A phenylalanine on a strand offered a flat, water-repelling face at the site studied here, which also included helical positions and loops bearing charged side chains. The target was the NADPH-dependent 7-cyano-7-deazaguanine reductase of a Bacillota bacterium, and its designed partner was a 63-residue minibinder.

Target sequence: MRFDVDGPEAVKPEIIETFPYWYAGSDAVITITTDEFVSVCPWSGLPDFATLTIEYIPGEQCIELKSLKYYLYTWRNVGMFYEHIINKLLQDLVDACAPRWMRITGDFSVRGGLHTKAQVEYGEKPHEKEFRS

Starting binder sequence: NEPTFEENVEHFQEDKDQGYIKSYIVYEDEDGRPVIEVNMNDGSILKVYRDDEGRPHFEYHLK

In silico complex, binder last:
């Protein structure tokens, strides 16, 4: 393990900005995708790349995309296992915008023939209930 | 159980093959130490080298 790798305290969720959502109550799903996510593998000490997909139904606030980009950049020297990364990403974004529902999917670069895909979810998606009734 | 320098090169070759980086080169610095220099998709440069104990170090040079 590299000792010059940052811990999760280097991540700066306070950078995330939001703006008022004019259509609170709408079930519209907003999807944000990026293939530029970088963190550090705790075992090798090398950068790991991922594609992130963030899906959410806003409450009163929408995520401002430029600030989200800068927030994600604070991860570049952070050494965490993928399972922990995806959970912290969800926690930070939920805390920032208070969505009705959010799902984050991380699709991490293949290493040694293993492909890790991790998914976490907050809240309950309204349309799934409607389809079941 | 630390990766070798060659394994570090393979790491970035995998990233290039998957489209996560544009390219990389390998060269020796002024002291004869091997360096992997990575051209990232956003134009930033990442340099990777090893210390005297064989541990990888890396630095980002943002554009």
């Amino acid at each position: 393990m590299r000792f010059d790798v940052d811990g999760p305290e280097a991540v700066k969720p306070e950078i995330i900005e939001t703006f008022p959502y004019w259509y609170a109550g709408s079930d519209a799903v907003i999807t944000i995708t990026t293939d530029e996510f970088v963190s550090v593998c705790p075992w090798s000490g090398l950068p790991d790349f991922a594609t992130l997909t963030i899906e959410y139904i806003p409450g009163e606030q929408c995520i401002e995309l430029k600030s989200l980009k800068y927030y994600l950049y604070t991860w570049r020297n952070v050494g965490m296992f993928y399972e922990h990364i995806i959970n912290k990403l969800l926690q930070d974004l939920v805390d920032a915008c208070a969505p009705r529902w959010m799902r984050i999917t991380g699709d991490f670069s293949v290493r040694g023939g293993l492909h890790t895909k991790a998914q976490v979810e907050y809240g309950e998606k309204p349309h799934e209930k409607e389809f079941r009734s | 159980n630390e990766p070798t320098f060659e394994e570090n090169v393979e790491h970035f070759q995998e990233d290039k093959d998957q489209g996560y980086i544009k390219s990389y080169i390998v060269y020796e610095d002024e002291d004869g130490r091997p360096v992997i220099e990575v051209n990232m998709n956003d134009g930033s440069i990442l340099k990777v080298y090893r210390d005297d104990e064989g541990r990888p170090h890396f630095e980002y040079h943002l554009k």

All structures and binding effects were computed rather than measured, and they may be mistaken. Each trial edited the running best, initially the starting design, which could not be placed on the target with confidence.

Trial 1 combined H11D, in the binder's first helix, with E53Y, in a loop. Without a reliable starting pose, neither old residue had assignable contacts. With both edits applied, predicted binding was greatly enhanced, and the pair was carried forward. Binder D11 lay against target R111 and formed a salt bridge with it, a close pairing of opposite charges, while binder Y53 found no lasting partner. The aspartate was therefore the likelier contributor, although the trial did not separate the edits.

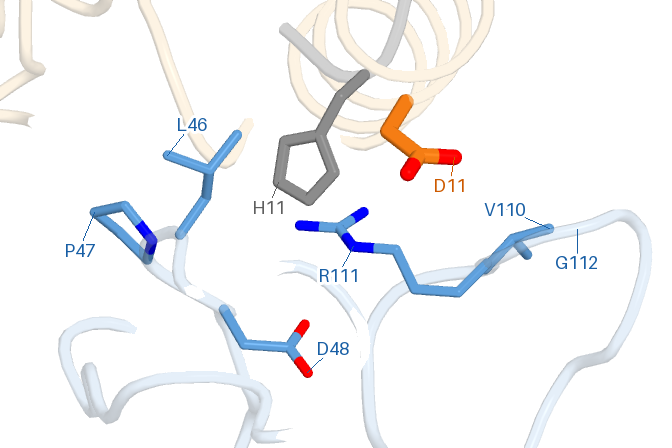
H11D is shown with the old side chain in gray, the new one in orange, and target L46, P47, D48, V110, R111 and G112 in blue. Only one of the repeated predictions is pictured each time, with dashes for its possible hydrogen bonds; the description keeps to bonds found in a majority of the models.

Trial 2 applied D11H and D15Y in the first helix. Both aspartates had formed salt bridges with target R111, and binder D15 had also touched target F49 and hydrogen-bonded to target S109. With these edits, the association was expected to weaken sharply. The binder took a different pose in which neither new residue held a contact. Removing both negative partners of the arginine probably cost it an anchor.

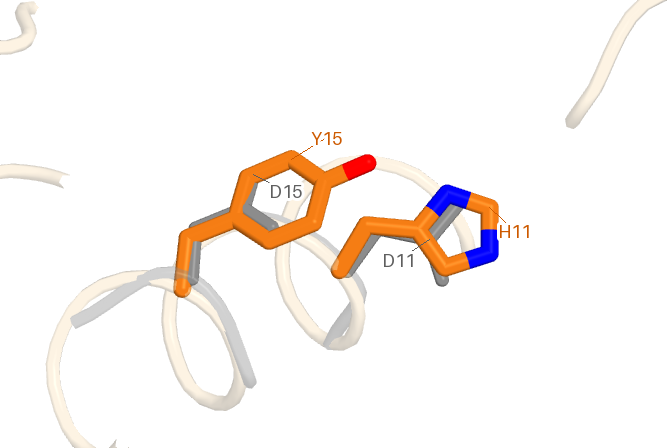
D15Y and D11H are shown with the old binder overlaid on the new pose and no target residue near enough to draw.

Trial 3 made the loop edit Y20L. The tyrosine had rested against target F49, A50 and S109, with hydrogen bonds to target T51 and the backbones of target T51 and D107. Set against the running best, the variant was predicted to underperform and was dropped. The pose changed, leaving the leucine without a steady contact. In this design, the smaller side chain apparently could not preserve the arrangement.

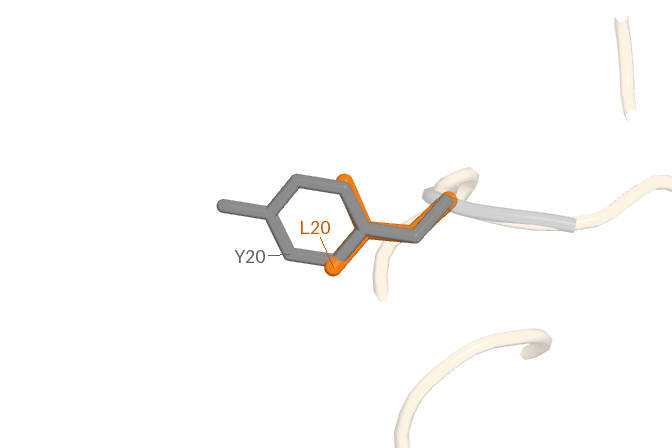
Y20L is shown with the old binder overlaid on the new pose and no target residue within drawing range.

Trial 4 paired E2P, in the binder's opening loop, with D11Y. The old residues had formed salt bridges with target R2 and R111, respectively. The variant showed reduced binding in the prediction. The proline met target F3, and the tyrosine lay against target W43 and R111. These contacts seemingly did not repay the lost charge pairs, though the cost could not be divided from this trial alone.

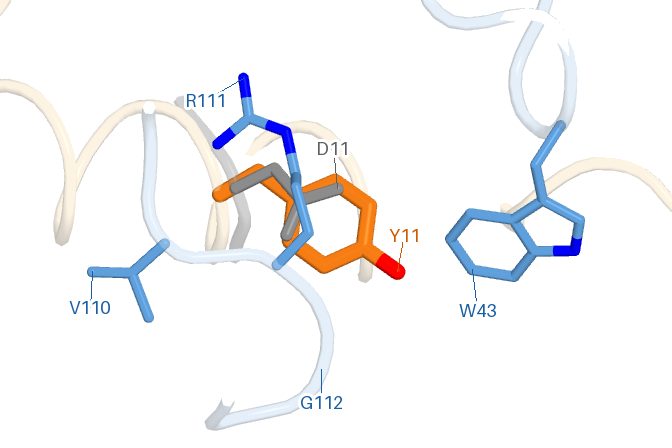
D11Y is shown with target W43, V110, R111 and G112.

Trial 5 tested Y20F, removing the hydroxyl from the tyrosine that sat against target F49, A50 and S109. With this edit applied, predicted binding was roughly maintained, and the running best stayed unchanged. The ring kept all three neighbours, but the hydrogen bonds disappeared, as did the salt bridge from binder E2 to target R2. Packing thus seemed to matter more here than the hydroxyl.

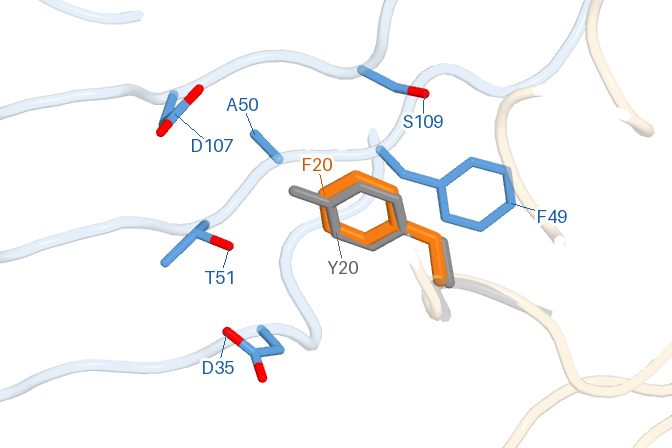
Y20F is shown with target D35, F49, A50, T51, D107 and S109.

Trial 6 introduced Y60D in the binder's fourth strand, where the tyrosine had leaned on target R76. The association was expected to weaken greatly, and no reliable pose emerged. An acid might seem a natural partner for arginine, but aspartate is short and lacks the broad face on which an arginine can lie. Losing that surface was a plausible cause.

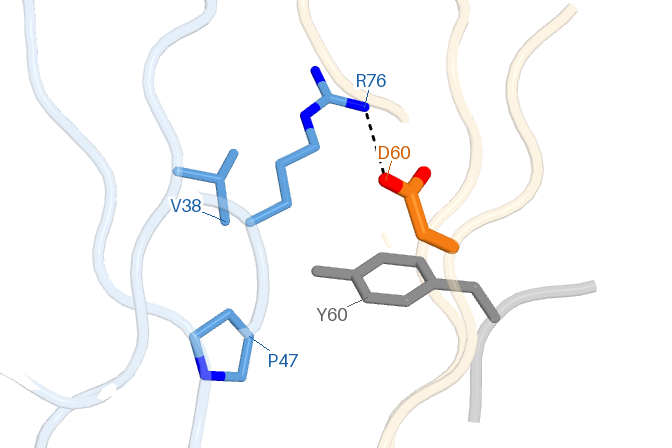
Y60D is shown with target V38, P47 and R76.

Trial 7 changed the binder's tip with N1Q and E2P. The asparagine's backbone had hydrogen-bonded to target W43, and the glutamate had paired with target R2. The variant was predicted to roughly match the running best and was not adopted. The glutamine only grazed target W43, while the proline again met target F3. The tip appeared tolerant, which pointed to D11Y as the likelier liability in trial 4.

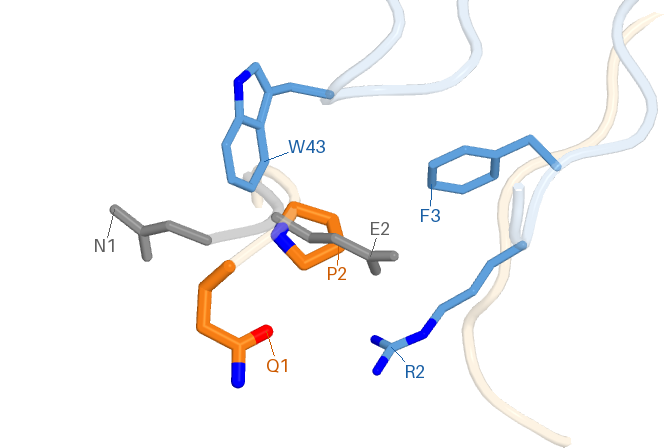
E2P and N1Q are shown with target R2, F3 and W43.

Trial 8 used Y60G, removing the binder side chain that had rested on target R76. The variant showed greatly reduced computed binding. Glycine held no contact, and the pose shifted. Binder D11 gained a hydrogen bond to the backbone of target G112 and binder P56 reached target S44, while binder E2 lost its bridge to target R2. The missing ring probably mattered, and glycine's flexibility may also have loosened the strand.

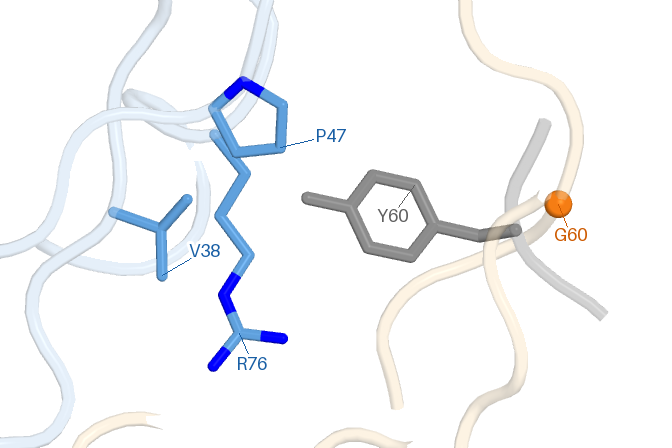
Y60G is shown with target V38, P47 and R76.

Trial 9 combined E14K in the first helix with F58D in the fourth strand. The glutamate had touched target V110, and the phenylalanine had covered target V40, L46 and P47. With both applied, predicted binding was severely reduced, and the binder could no longer be placed confidently. Burying a charge against a nonpolar patch is costly, which made F58D a reasonable suspect, but the helix's charge reversal may also have contributed.

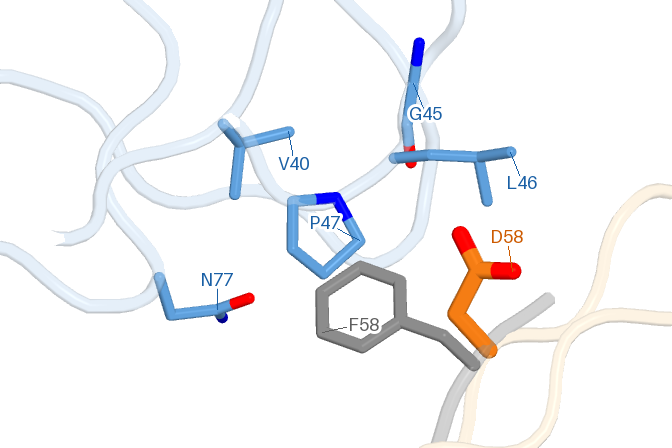
F58D is shown with target V40, G45, L46, P47 and N77, with the variant overlaid on the earlier design's pose.

Trial 10 applied Y60R to the binder tyrosine beside target R76. The association was expected to weaken, though less than with aspartate or glycine. The new arginine still lay against target R76, suggesting that its length preserved some packing at the price of repulsion between positive charges. Among other changes, binder R55 approached the similarly charged target R2, which lost its salt bridge with binder E2.

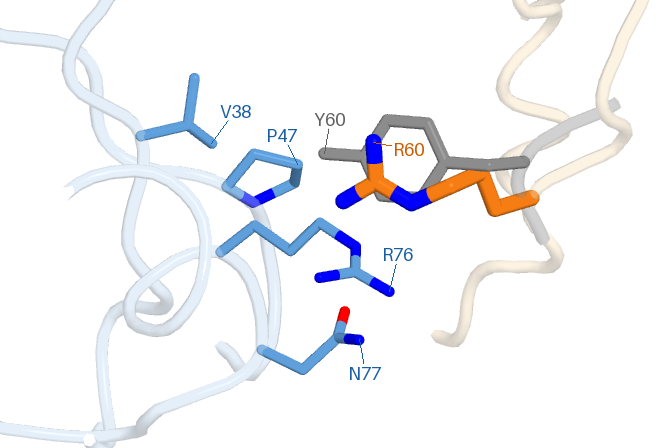
Y60R is shown with target V38, P47, R76 and N77.

Trial 11 made S44D in the binder's third strand, where the serine had no lasting target contact. The variant was predicted to outperform the running best and replaced it. The aspartate formed a salt bridge with target R76, and binder M40 gained contact with target V38. The likely benefit was that a previously idle position now complemented the arginine's charge while binder Y60 still supplied its ring.

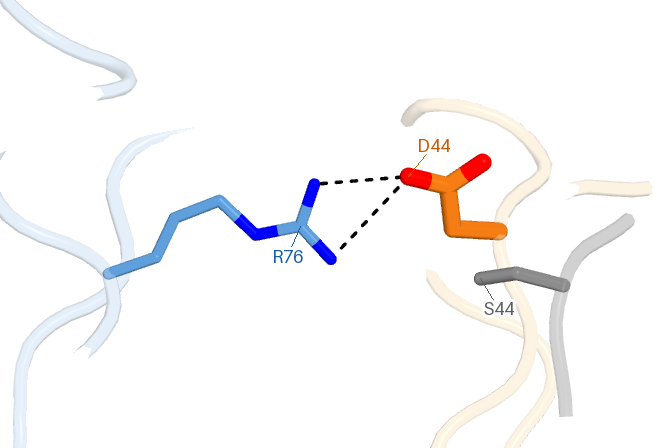
Binder edit S44D is shown with target R76.

Trial 12 introduced V38N in the binder's second strand, where the valine had only brushed target F49. The variant showed much weaker predicted binding. It adopted another pose, with no stable contact from the asparagine. So slight an original contact did not explain the loss. Valine favors strands, and it may have supported the binder's own fold.

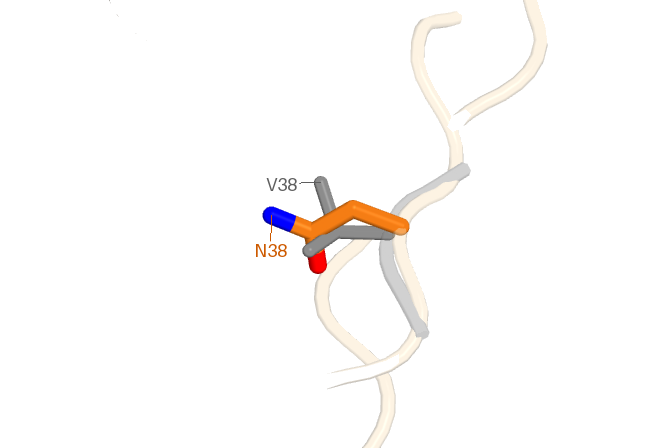
Binder edit V38N is shown with the old binder overlaid on the new pose and no target residue close enough to include.

Trial 13 tested D15A, trimming the helix residue that had touched target F49, hydrogen-bonded to target S109 and paired with target R111. With this edit applied, modelled binding was greatly reduced. Alanine retained only a glancing contact with target S109. This single edit showed the importance of binder D15, probably because one side chain engaged a target strand and loop together.

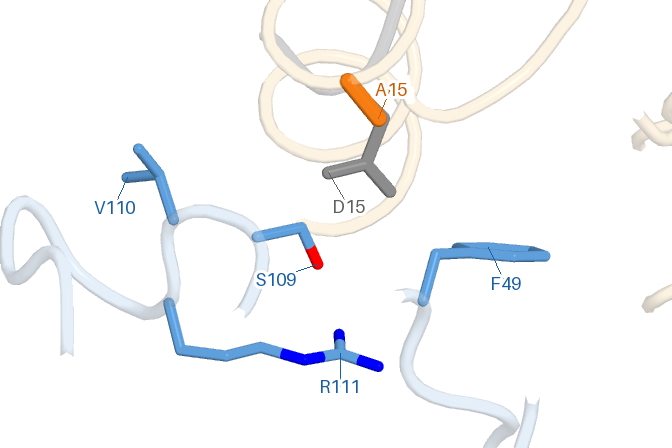
D15A is shown with target F49, S109, V110 and R111.

Trial 14 applied D11F. In the running best, this binder aspartate lay against target R111, although their salt bridge was no longer evident. With the edit, the association was expected to weaken. Phenylalanine also lay against target R111, so the contacts alone did not explain the difference. As in trial 4, a negative charge near the arginine may have been worth more than a ring.

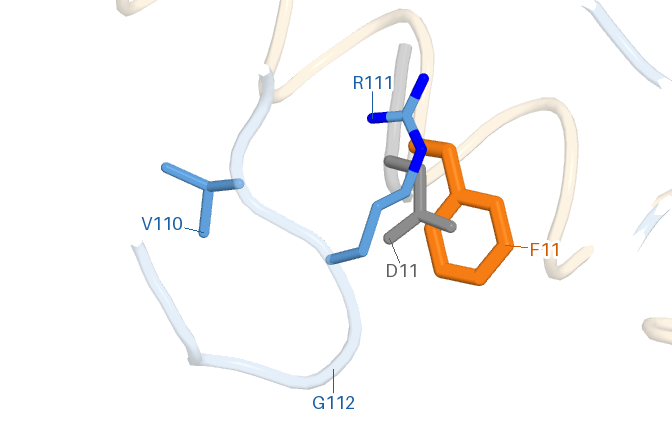
D11F is shown with target V110, R111 and G112.

Trial 15 combined D44E and Y60E. Binder D44 had paired with target R76, while binder Y60 had rested on that arginine and hydrogen-bonded to its backbone. The variant was predicted to fall far short of the running best. Binder E44 kept the salt bridge, but binder E60 had no steady partner. The pose shifted, separating binder P3 from target W43 and S44, and binder F12 from target F49. Earlier trials made the lost tyrosine the likelier cause, though the edits were not separated.

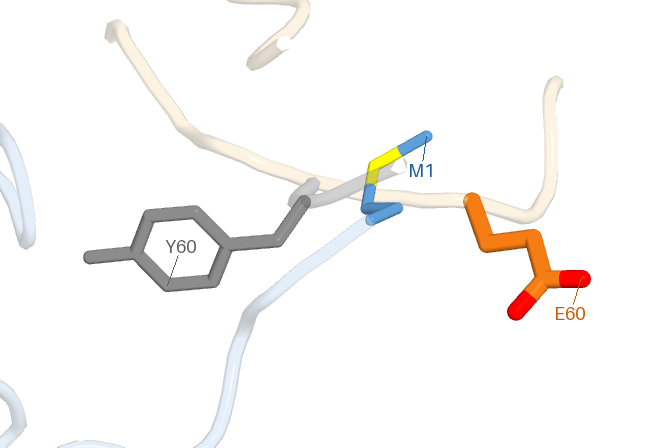
Y60E is shown with target M1, with the old binder overlaid on the new pose.

Trial 16 made L46Q in the binder's third strand, where the leucine had sat against target P47. The variant showed greatly reduced predicted binding. The binder lay in a different pose, and the glutamine made no lasting contact. A polar amide was presumably a poor substitute for leucine against the hydrocarbon ring of proline.

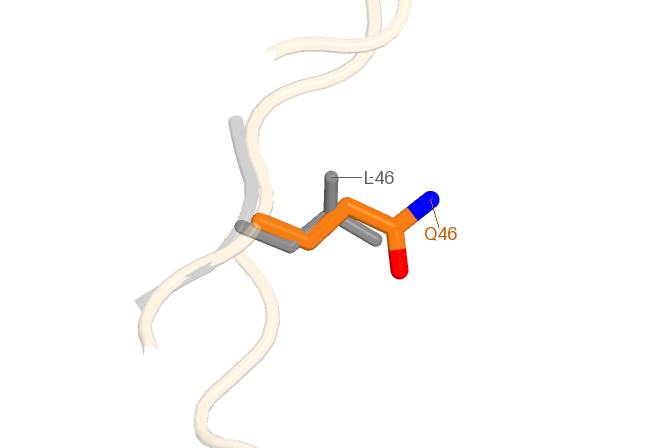
Binder edit L46Q is shown with the old binder overlaid on the new pose and no target residue near enough to appear.

Trial 17 tested D15N, keeping the approximate shape of the binder aspartate that had engaged target F49, S109 and R111 while removing its charge. With this edit applied, predicted binding was sharply reduced. The asparagine exchanged those contacts for a hydrogen bond to the backbone of target V110. Elsewhere, binder Y20 reached target H115 and binder P3 left target S44. Together with D15A, this suggested that the position needed the charged carboxylate itself.

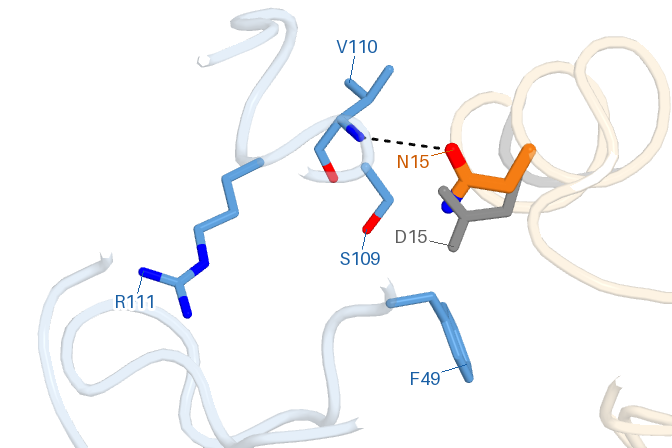
D15N is shown with target F49, S109, V110 and R111.

Trial 18 applied Y20L to a running best that now carried S44D. Here the tyrosine had touched target F49, A50, D107, F108 and S109, hydrogen-bonding to target D107, H115 and the F108 backbone. The association was expected to strengthen, and the edit was kept. Leucine lay against target F49, A50 and S109. Binder Q18 gained hydrogen bonds to target H115 and the target V110 backbone, and the backbone of binder D11 bonded to target R111.

The same edit had been unfavorable in trial 3, and the two backgrounds differed only by S44D. Perhaps the added salt bridge held the pose, letting the smaller leucine make room for the helix to settle. An edit's predicted value thus depended on the rest of the interface.

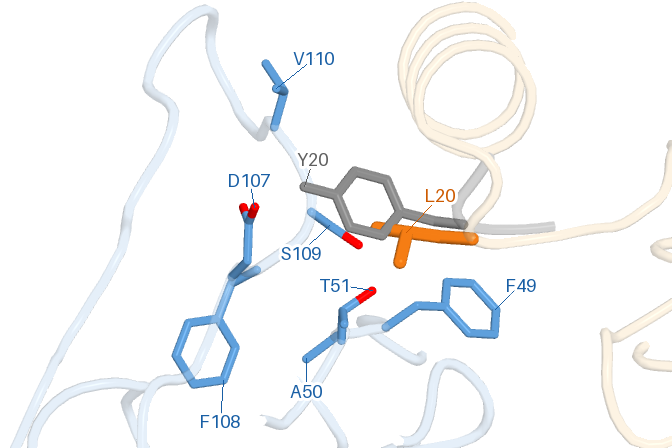
Y20L is shown with target F49, A50, T51, D107, F108, S109 and V110.

That variant was the best design overall. It carried H11D, Y20L, S44D and E53Y, had a confidently modelled interface, and was predicted to bind far better than the start.

Final binder sequence: NEPTFEENVEDFQEDKDQGLIKSYIVYEDEDGRPVIEVNMNDGDILKVYRDDYGRPHFEYHLK

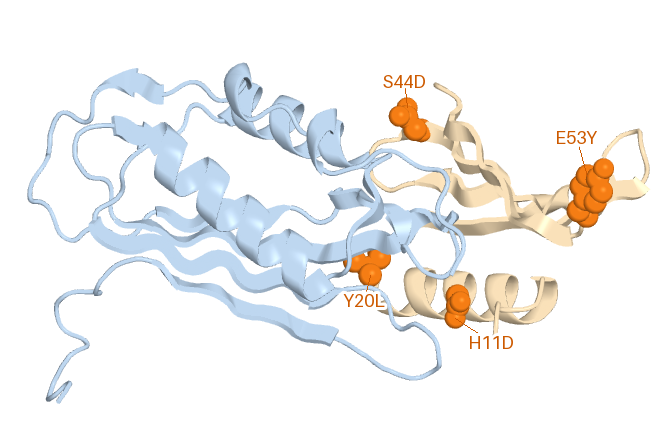
The whole final complex is shown with the target in pale blue, the binder in pale orange and the side chains that differ from the start as orange spheres.

The predictions favored a binder that covered the target's nonpolar strand residues and offered acids to target R111 and R76. Near target R111, they favored aspartate at binder positions 11 and 15, with position 15 especially sensitive even to a neutral residue of similar shape. At target R76, they favored a division of labor, with charge supplied by binder D44, alongside the untested binder D42, and an aromatic surface by binder Y60.

The nonpolar contacts came from binder L46 on target P47, binder F58 on target V40, L46 and P47, and a hydrophobic side chain at binder position 20 on target F49 and A50. Leucine was preferred there only once binder D44 was present. The binder's tip tolerated change, whereas binder V38 seemed worth preserving despite its minimal contact. The predictions argued against replacing the helix aspartates with rings or other neutral groups, putting polar residues at binder positions 38, 46 and probably 58, and giving up binder Y60, even for an acid that appeared to complement the neighbouring arginine.